# Designing a minibinder for ribonuclease VapC

How do you cover a greasy patch ringed by charges of both signs? That is the problem posed by this mostly helical site on ribonuclease VapC from Verrucomicrobiales, where valine, leucine and isoleucine lie among arginine, lysine and glutamate.

The target: MKDLVLVDSSAWVEAGRVGGSPDIIARVEGLISSGLAAMTEPVWMELYQGIRGKREEARLEVTRSLCVWLECDAACWQEAARTARICLRSGANVPFGDVLVHACARRHGVELLEKDRHFAMIAAALRK

The starting binder, 63 residues long: EEAEEEIRELFRRIEEAGEDEEEIDELMLELVYKMRSNPLSEEIIEEFYEFMRRWWLEMLRRR

In silico complex, binder last:
């Protein structure tokens, strides 16, 4: 449907980090340049809680303005609940925030760009 | 129209701030909030995003 890519907080952090992965940096740069980077409430909250001053706040607010906003709605929460239950039963210890981001990408039908091994754990748990 | 002139004045002030990073940060926040709070023409919206995208990409390249 859309070529949008939901960018997880781990990818945003990696792109801004000194010595960050060149592949992630290039990917994020391309998504911003083309207007295909997406944001959602759980990612925003994680990024916002970590800002340390006016400079980071300004950069984050501009980032938000440049992204397509994908709502974390009731369907996303329902999907997250199901996924979290599957993860628990399989012994996968994954933070709920990552489960919610995964569910949001799945419900909106978009790719998820990330640098966090928890997403591989979620995928493995869902394969049963 | 009035909101659009205020937004263009913020663009000018950011350009005039030179290397005053604190002033630029404050002006960028004001710009974002003003854009979010007002109905705007397609022209100013496109101009805003072009400006913000360039600024963001320069920020990434300077890190």
């Amino acid at each position: 449907m859309k070529d949008l890519v939901l960018v997880d907080s781990s990818a945003w952090v990696e792109a801004g980090r000194v010595g960050g992965s060149p592949d992630i940096i290039a990917r994020v740069e391309g998504l911003i340049s083309s207007g295909l980077a997406a944001m959602t409430e759980p990612v925003w909250m994680e990024l916002y809680q970590g800002i340390r001053g006016k400079r980071e706040e300004a950069r984050l607010e501009v980032t938000r303005s440049l992204c397509v906003w994908l709502e974390c709605d009731a369907a996303c929460w329902q999907e997250a609940a199901r996924t979290a239950r599957i993860c628990l039963r399989s012994g996968a210890n994954v933070p709920f925030g990552d489960v919610l981001v995964h569910a949001c990408a799945r419900r909106h039908g978009v790719e998820l760009l990330e640098k966090d091994r928890h997403f591989a754990m979620i995928a493995a748990a869902l394969r049963k | 129209e009035e909101a659009e002139e205020e937004i263009r004045e913020l663009f000018r002030r950011i350009e005039e701030a030179g290397e005053d990073e604190e002033e630029i940060d404050e002006l960028m926040l004001e710009l974002v909030y003003k854009m979010r709070s007002n109905p705007l023409s397609e022209e100013i919206i496109e101009e805003f995003y072009e400006f913000m995208r360039r600024w963001w990409l320069e920020m990434l390249r300077r890190r």

Every structure and outcome here is computed, not measured in a lab. The binder meets the target mainly through its second and third helices. Each design makes substitutions in the best design so far and is compared with it, and only improvements carry forward.

1. Binder L29 rests on target K54, E57, A58 and E61, binder R36 pairs with target E61, and binder M59 touches target R59. With L29I, R36K and M59E, is binding tightened or loosened? Greatly loosened, by the look of the prediction. No reliable bound arrangement emerges, so there are no new contacts to explain why.

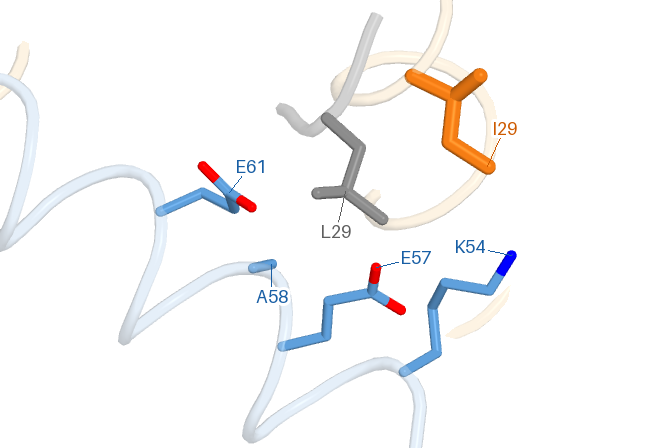
L29I beside target K54, E57, A58 and E61, with the old side chain gray, the new one orange and target residues blue. The close-ups each come from a single predicted structure, whose polar contacts are dashed; some don't hold up in repeat predictions, and the text doesn't count them.

2. Binder D25 lies against target K54 and R55, while binder L60 and R63 cover target E29, A15, G16 and I25. In which direction do D25E, L60F and R63Y push predicted binding? Sharply downward. The binder's placement becomes uncertain. Two new rings may crowd its tail, though no substitution is tested alone.

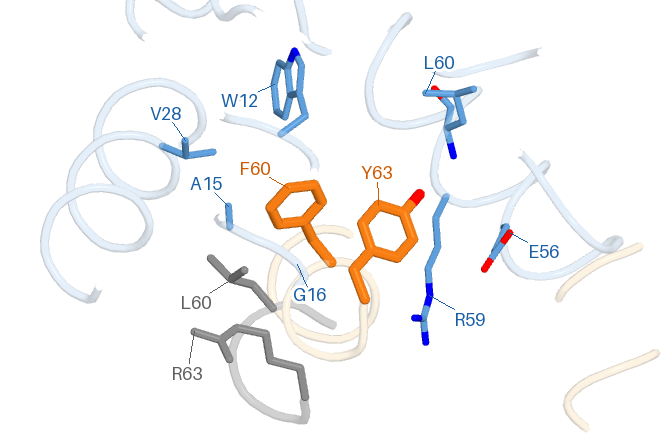
L60F and R63Y near target W12, A15, G16 and V28.

3. Binder D25 and L29, on helix 2, face the target between K54 and E61. Do D25S and L29A weaken or strengthen the association? They weaken it greatly in the model, leaving no dependable complex. Shortening both side chains plausibly removes too much packing surface.

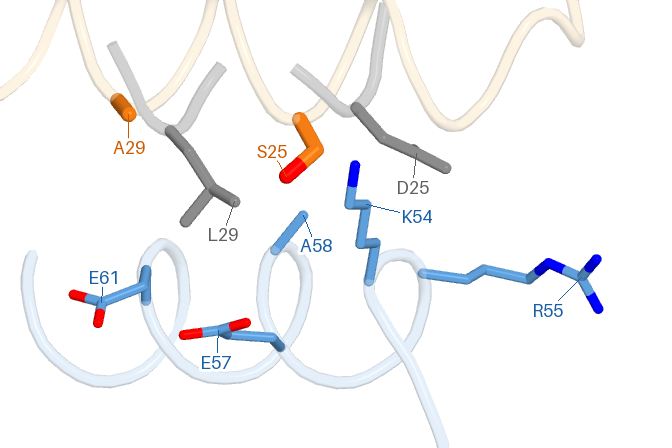
L29A and D25S opposite target K54, R55, E57, A58 and E61.

4. On helix 3, binder M52 touches target V62 and binder M59 touches target R59. Do M52L and M59E compromise binding? No, they are a large predicted improvement, and both carry forward. L52 reaches target L66 as well as V62, and E59 forms salt bridges with target R55 and R59, although binder R62 now sits near the like-charged target R55. Better hydrophobic fit and charge pairing could each contribute.

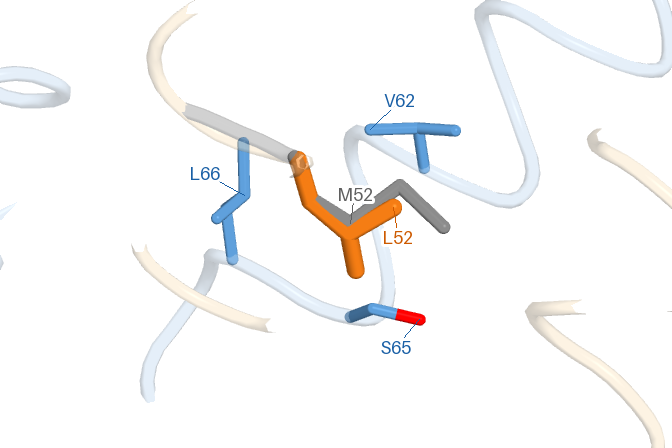
M52L beside target V62, S65 and L66.

5. Binder E21 forms a salt bridge with target R55, and binder W55 spans target A58, R59 and V62. If the binder carried E21L and W55Y, would binding get stronger? No, it is predicted to become much weaker, with no trustworthy docking. The lost charge pair or the changed ring could be responsible.

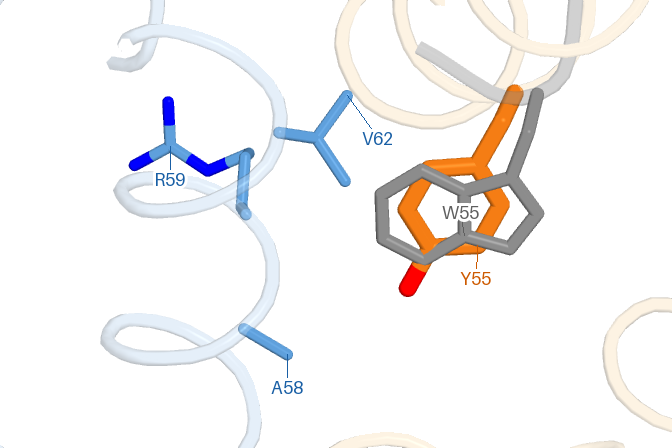
W55Y against target A58, R59 and V62.

6. Binder E21 and R62 both lie near target R55, one opposite in charge and one alike, while binder L57 touches target E29. Are E21L, L57F and R62S harmful or helpful to the complex? Very harmful, the model says. Removing a likely repulsion does not rescue this set, and the structure is too uncertain to show why.

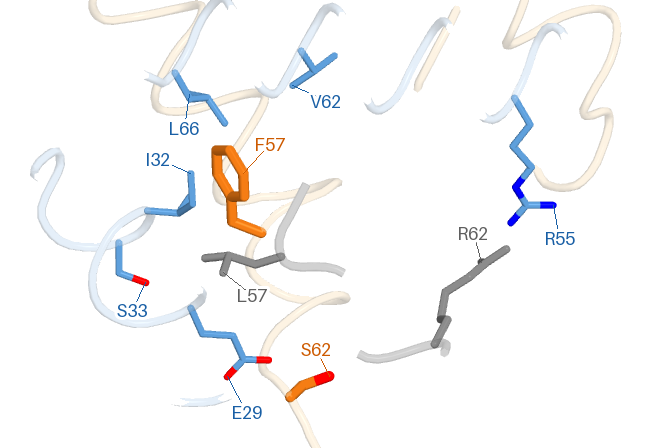
L57F and R62S with target E29, I32, S33 and R55.

7. Binder W55 covers target A58, R59 and V62, and nearby L57 leans on target E29. With W55Y and L57F, is binding tightened or loosened? Loosened considerably, as computed, with no settled position for the binder. Both substitutions have appeared in earlier losses, but never alone, so the blame remains unassigned.

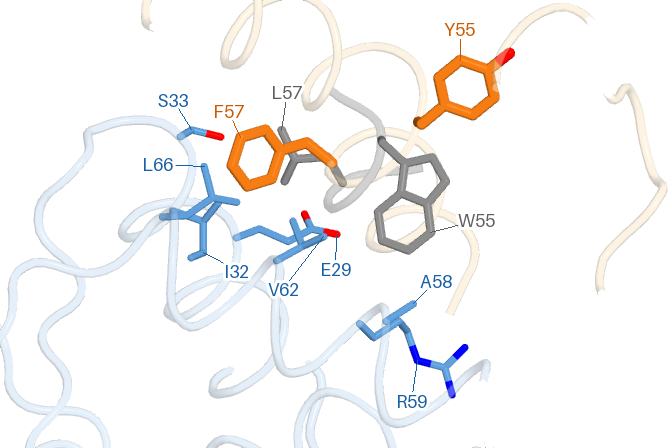
W55Y and L57F among target E29, I32, A58, R59 and V62.

8. Binder E21 pairs with target R55, binder D25 touches target K54 and R55, and binder M35 has no lasting target contact. In which direction do E21L, D25A and M35F push predicted binding? Upward, and all three are kept. L21 lies along target R55, A25 retains both neighbors, and F35 stays off the interface. Lysine and arginine have long hydrocarbon stems that may suit nonpolar partners, though F35 could also act within the binder.

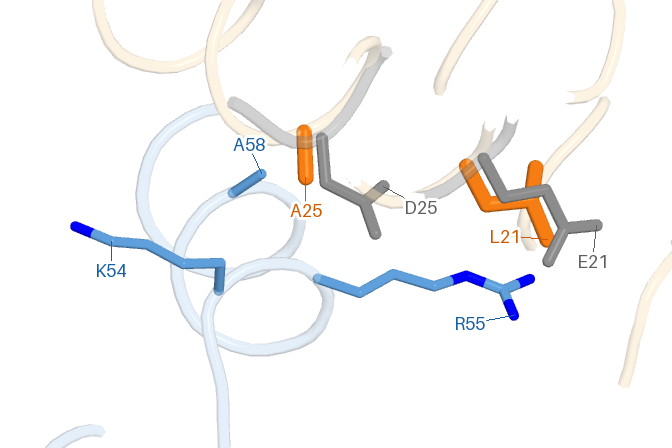
D25A and E21L beside target K54, R55 and A58.

9. Binder M28 grazes target A58 and V62, binder Y33 hydrogen-bonds to target E61, and binder W55 sits over target A58, R59 and V62. Do M28F, Y33N and W55Y weaken or strengthen the association? They weaken it severely in the prediction, and no credible complex forms. W55Y again accompanies a collapse, which is suggestive without being proof.

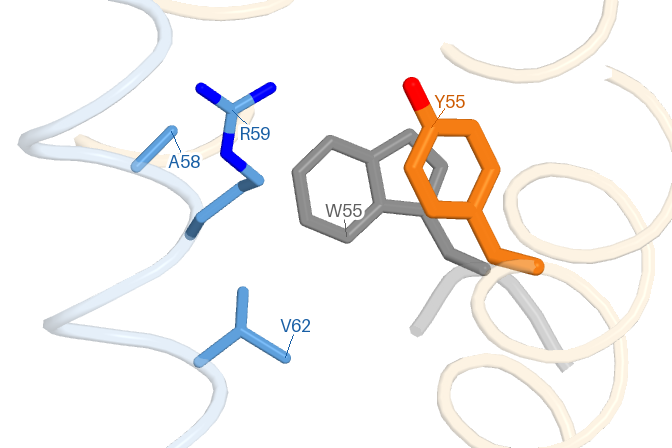
W55Y facing target A58, R59 and V62.

10. Binder L21 touches target R55, binder L29 covers target E57, A58 and E61, and binder Y33 bonds to that same glutamate. Do L21K, L29V and Y33N compromise binding? Yes, modelled binding suffers. K21 puts a positive charge beside target R55, while V29 and N33 both lose target E61. Repulsion and shorter reach are likely costs.

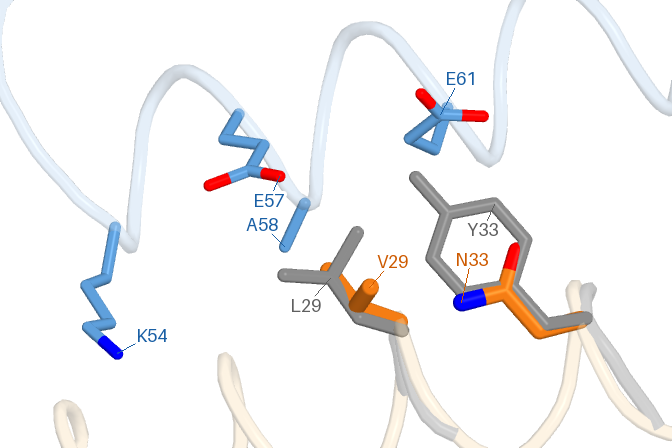
L29V and Y33N opposite target K54, E57, A58 and E61.

11. Binder L52 contacts target V62 and L66, W55 covers target A58, R59 and V62, and binder L60 meets target E29. If the binder carried L52M, W55H and L60M, would binding get stronger? No, it is expected to stay about the same, so none is kept. M52 holds both partners, H55 keeps only target V62, and M60 moves to target A15. Extra helix 2 packing may offset the smaller ring.

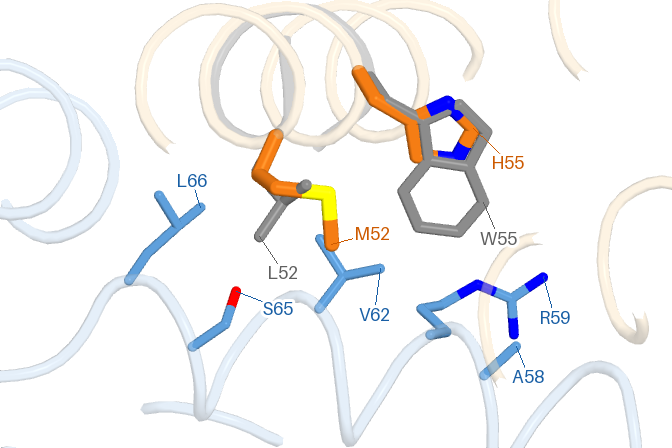
L52M and W55H with target A58, R59, V62 and L66.

12. Binder L29 sits against target E57, A58 and E61, and binder E59 bridges target R55 and R59. Are L29E and E59R harmful or helpful? Decidedly harmful in the model, which cannot place the binder reliably. Repulsion is the natural inference, since glutamate would face glutamates and arginine would face arginines.

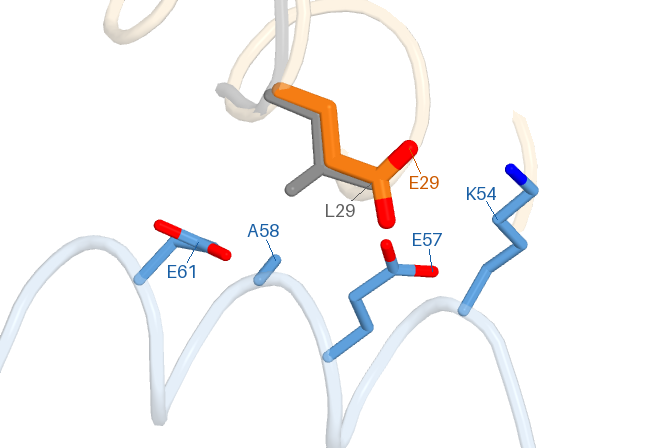
L29E beside target K54, E57, A58 and E61.

13. Binder L52 rests on target V62 and L66, R53 on target I32, S33 and L66, and the binder's terminal R63 on target G16. With L52R, R53Y and R63E, is binding tightened or loosened? Much loosened, the prediction suggests. R52 adds hydrogen bonding to target S65, Y53 keeps target I32 and S33, and E63 disengages. The new bonds may not repay the cost of pressing a charge against a greasy patch.

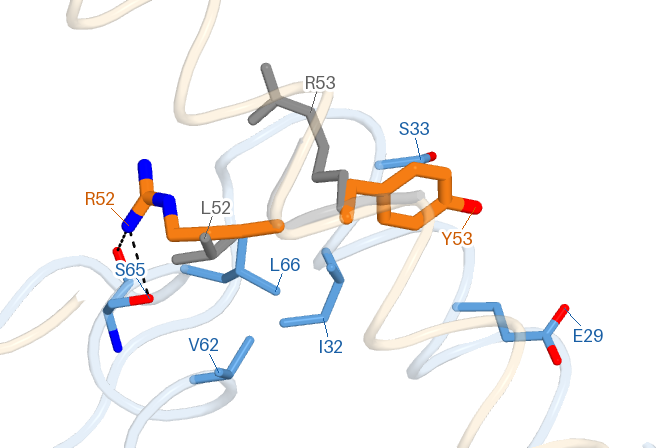
L52R and R53Y near target I32, S33, V62, S65 and L66.

14. Binder A25 touches target K54 and R55, binder R36 bonds with target E61 and S65, and binder E59 pairs with target R55 and R59. In which direction do A25S, R36L and E59L push computed binding? Steeply downward, leaving the complex ill defined. Leucine cannot form salt bridges, so losing them on both helices may be the cause.

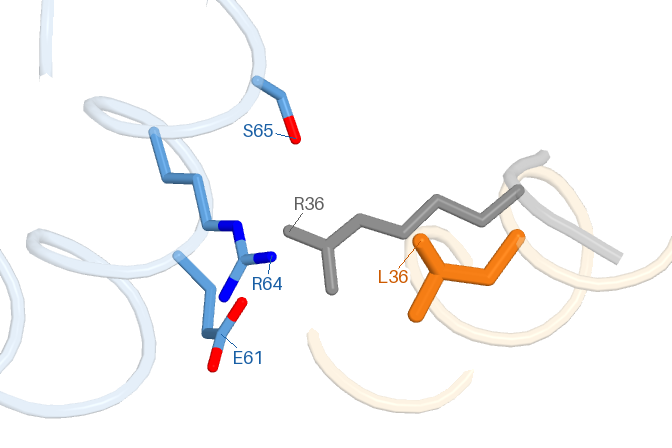
R36L beside target E61, R64 and S65.

15. Binder L21 meets target R55, and R53 meets target I32, S33 and L66. Binder W56 nestles among target V28, E29, I32, V62 and L66, hydrogen-bonding to target T63. Do L21Q, R53I and W56L weaken or strengthen the association? They weaken it, as modelled. Q21 only brushes target R55, I53 loses target S33, and L56 gives up target V28, E29 and the hydrogen bond. Leucine probably fills tryptophan's place incompletely.

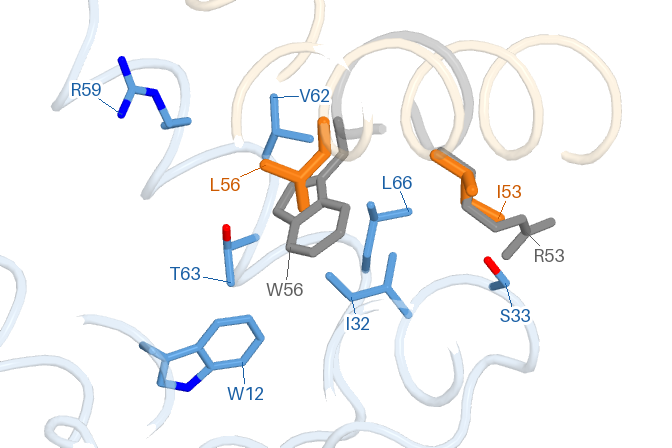
W56L and R53I among target W12, I32, V62, T63 and L66.

16. Binder E22 skims target K54, while binder L52 lies on target V62 and L66. Do E22K and L52M compromise binding? Yes, predicted binding falls heavily. K22 makes no lasting contact, and M52 keeps only target L66. Since design 11 tolerates L52M, suspicion falls on the charge reversal near target K54, or on the combination.

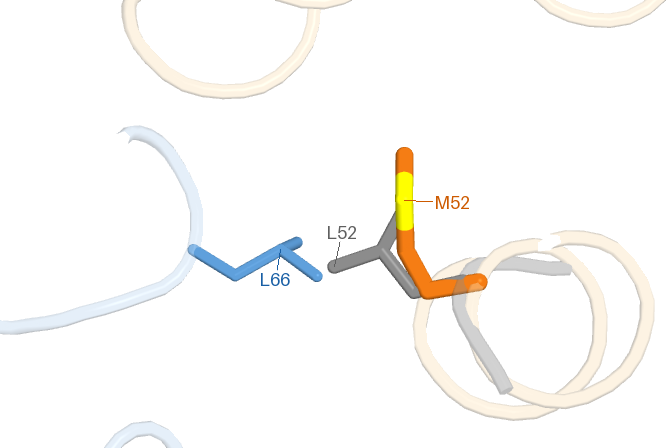
L52M beside target L66.

17. Neither binder E1, at the chain's start, nor F48, in helix 3, consistently touches the target. If the binder carried E1M and F48I, would binding get stronger? Yes, it is predicted to, and both carry forward. Neither new residue joins the interface, though binder V32 gains packing against target E61 as binder Y33 loses it. These contacts do not explain the gain.

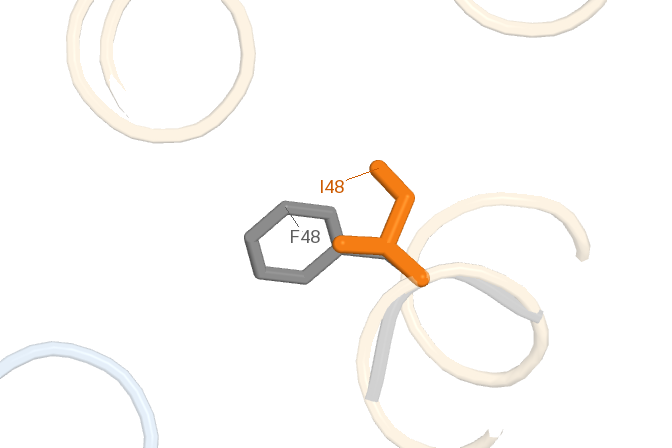
F48I, with no target residue close enough to draw.

18. Binder L21 leans on target R55, and binder E59 forms salt bridges with target R55 and R59. Are L21Q and E59Q harmful or helpful? Neither, as the predicted effect is roughly neutral, and the best design so far stands. Q21 still touches target R55 and Q59 touches target R59, suggesting that these salt bridges are dispensable here.

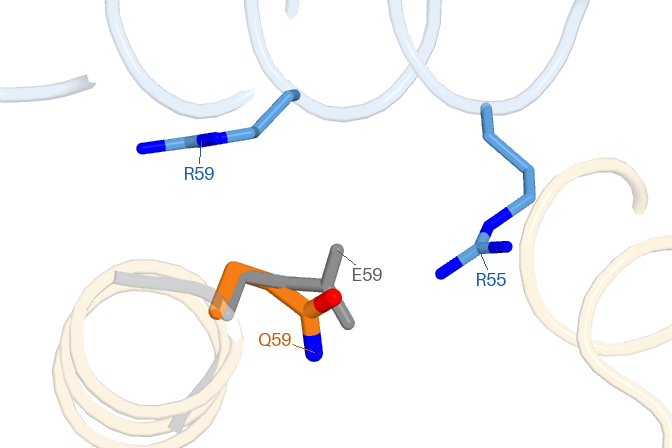
E59Q beside target R55 and R59.

The overall best is design 17, carrying E1M, E21L, D25A, M35F, F48I, M52L and M59E. Its interface is modelled with confidence, and its predicted binding is far better than the starting design's.

Its sequence: MEAEEEIRELFRRIEEAGEDLEEIAELMLELVYKFRSNPLSEEIIEEIYEFLRRWWLEELRRR

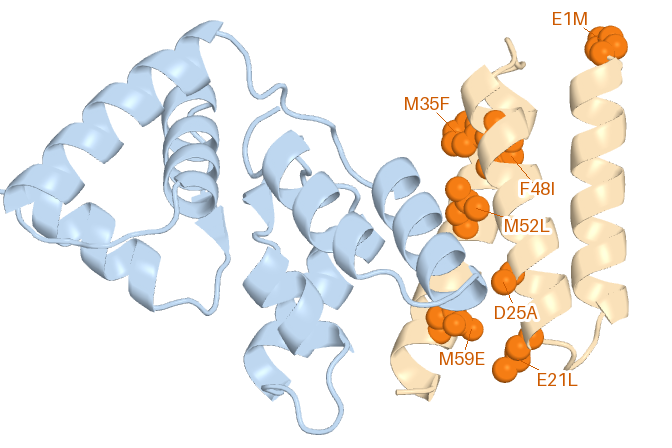
The final complex, with the target pale blue, the binder pale orange and side chains that differ from the start as orange spheres.

What does this target want? The predictions favor a hydrophobic center on binder helix 3, with W56 reaching among target W12, V28, I32, V62 and L66 and bonding to T63, and binder L52 covering target V62 and L66. Binder W55 extends this surface. Histidine is tolerated there in one combination, while every design with tyrosine there fares badly.

On helix 2, they favor leucine at 29 over target E57, A58 and E61, and arginine at 36 paired with target E61. Facing the target's basic K54, R55 and R59, they favor alanine at binder position 25, leucine or glutamine at 21, and glutamate or glutamine at 59.

They disfavor positive charge at binder positions 21, 22, 52 and 59, a shortened or acidic residue at 29, and leucine at 36 or 56. Because every design changes several residues together, each preference remains an inference.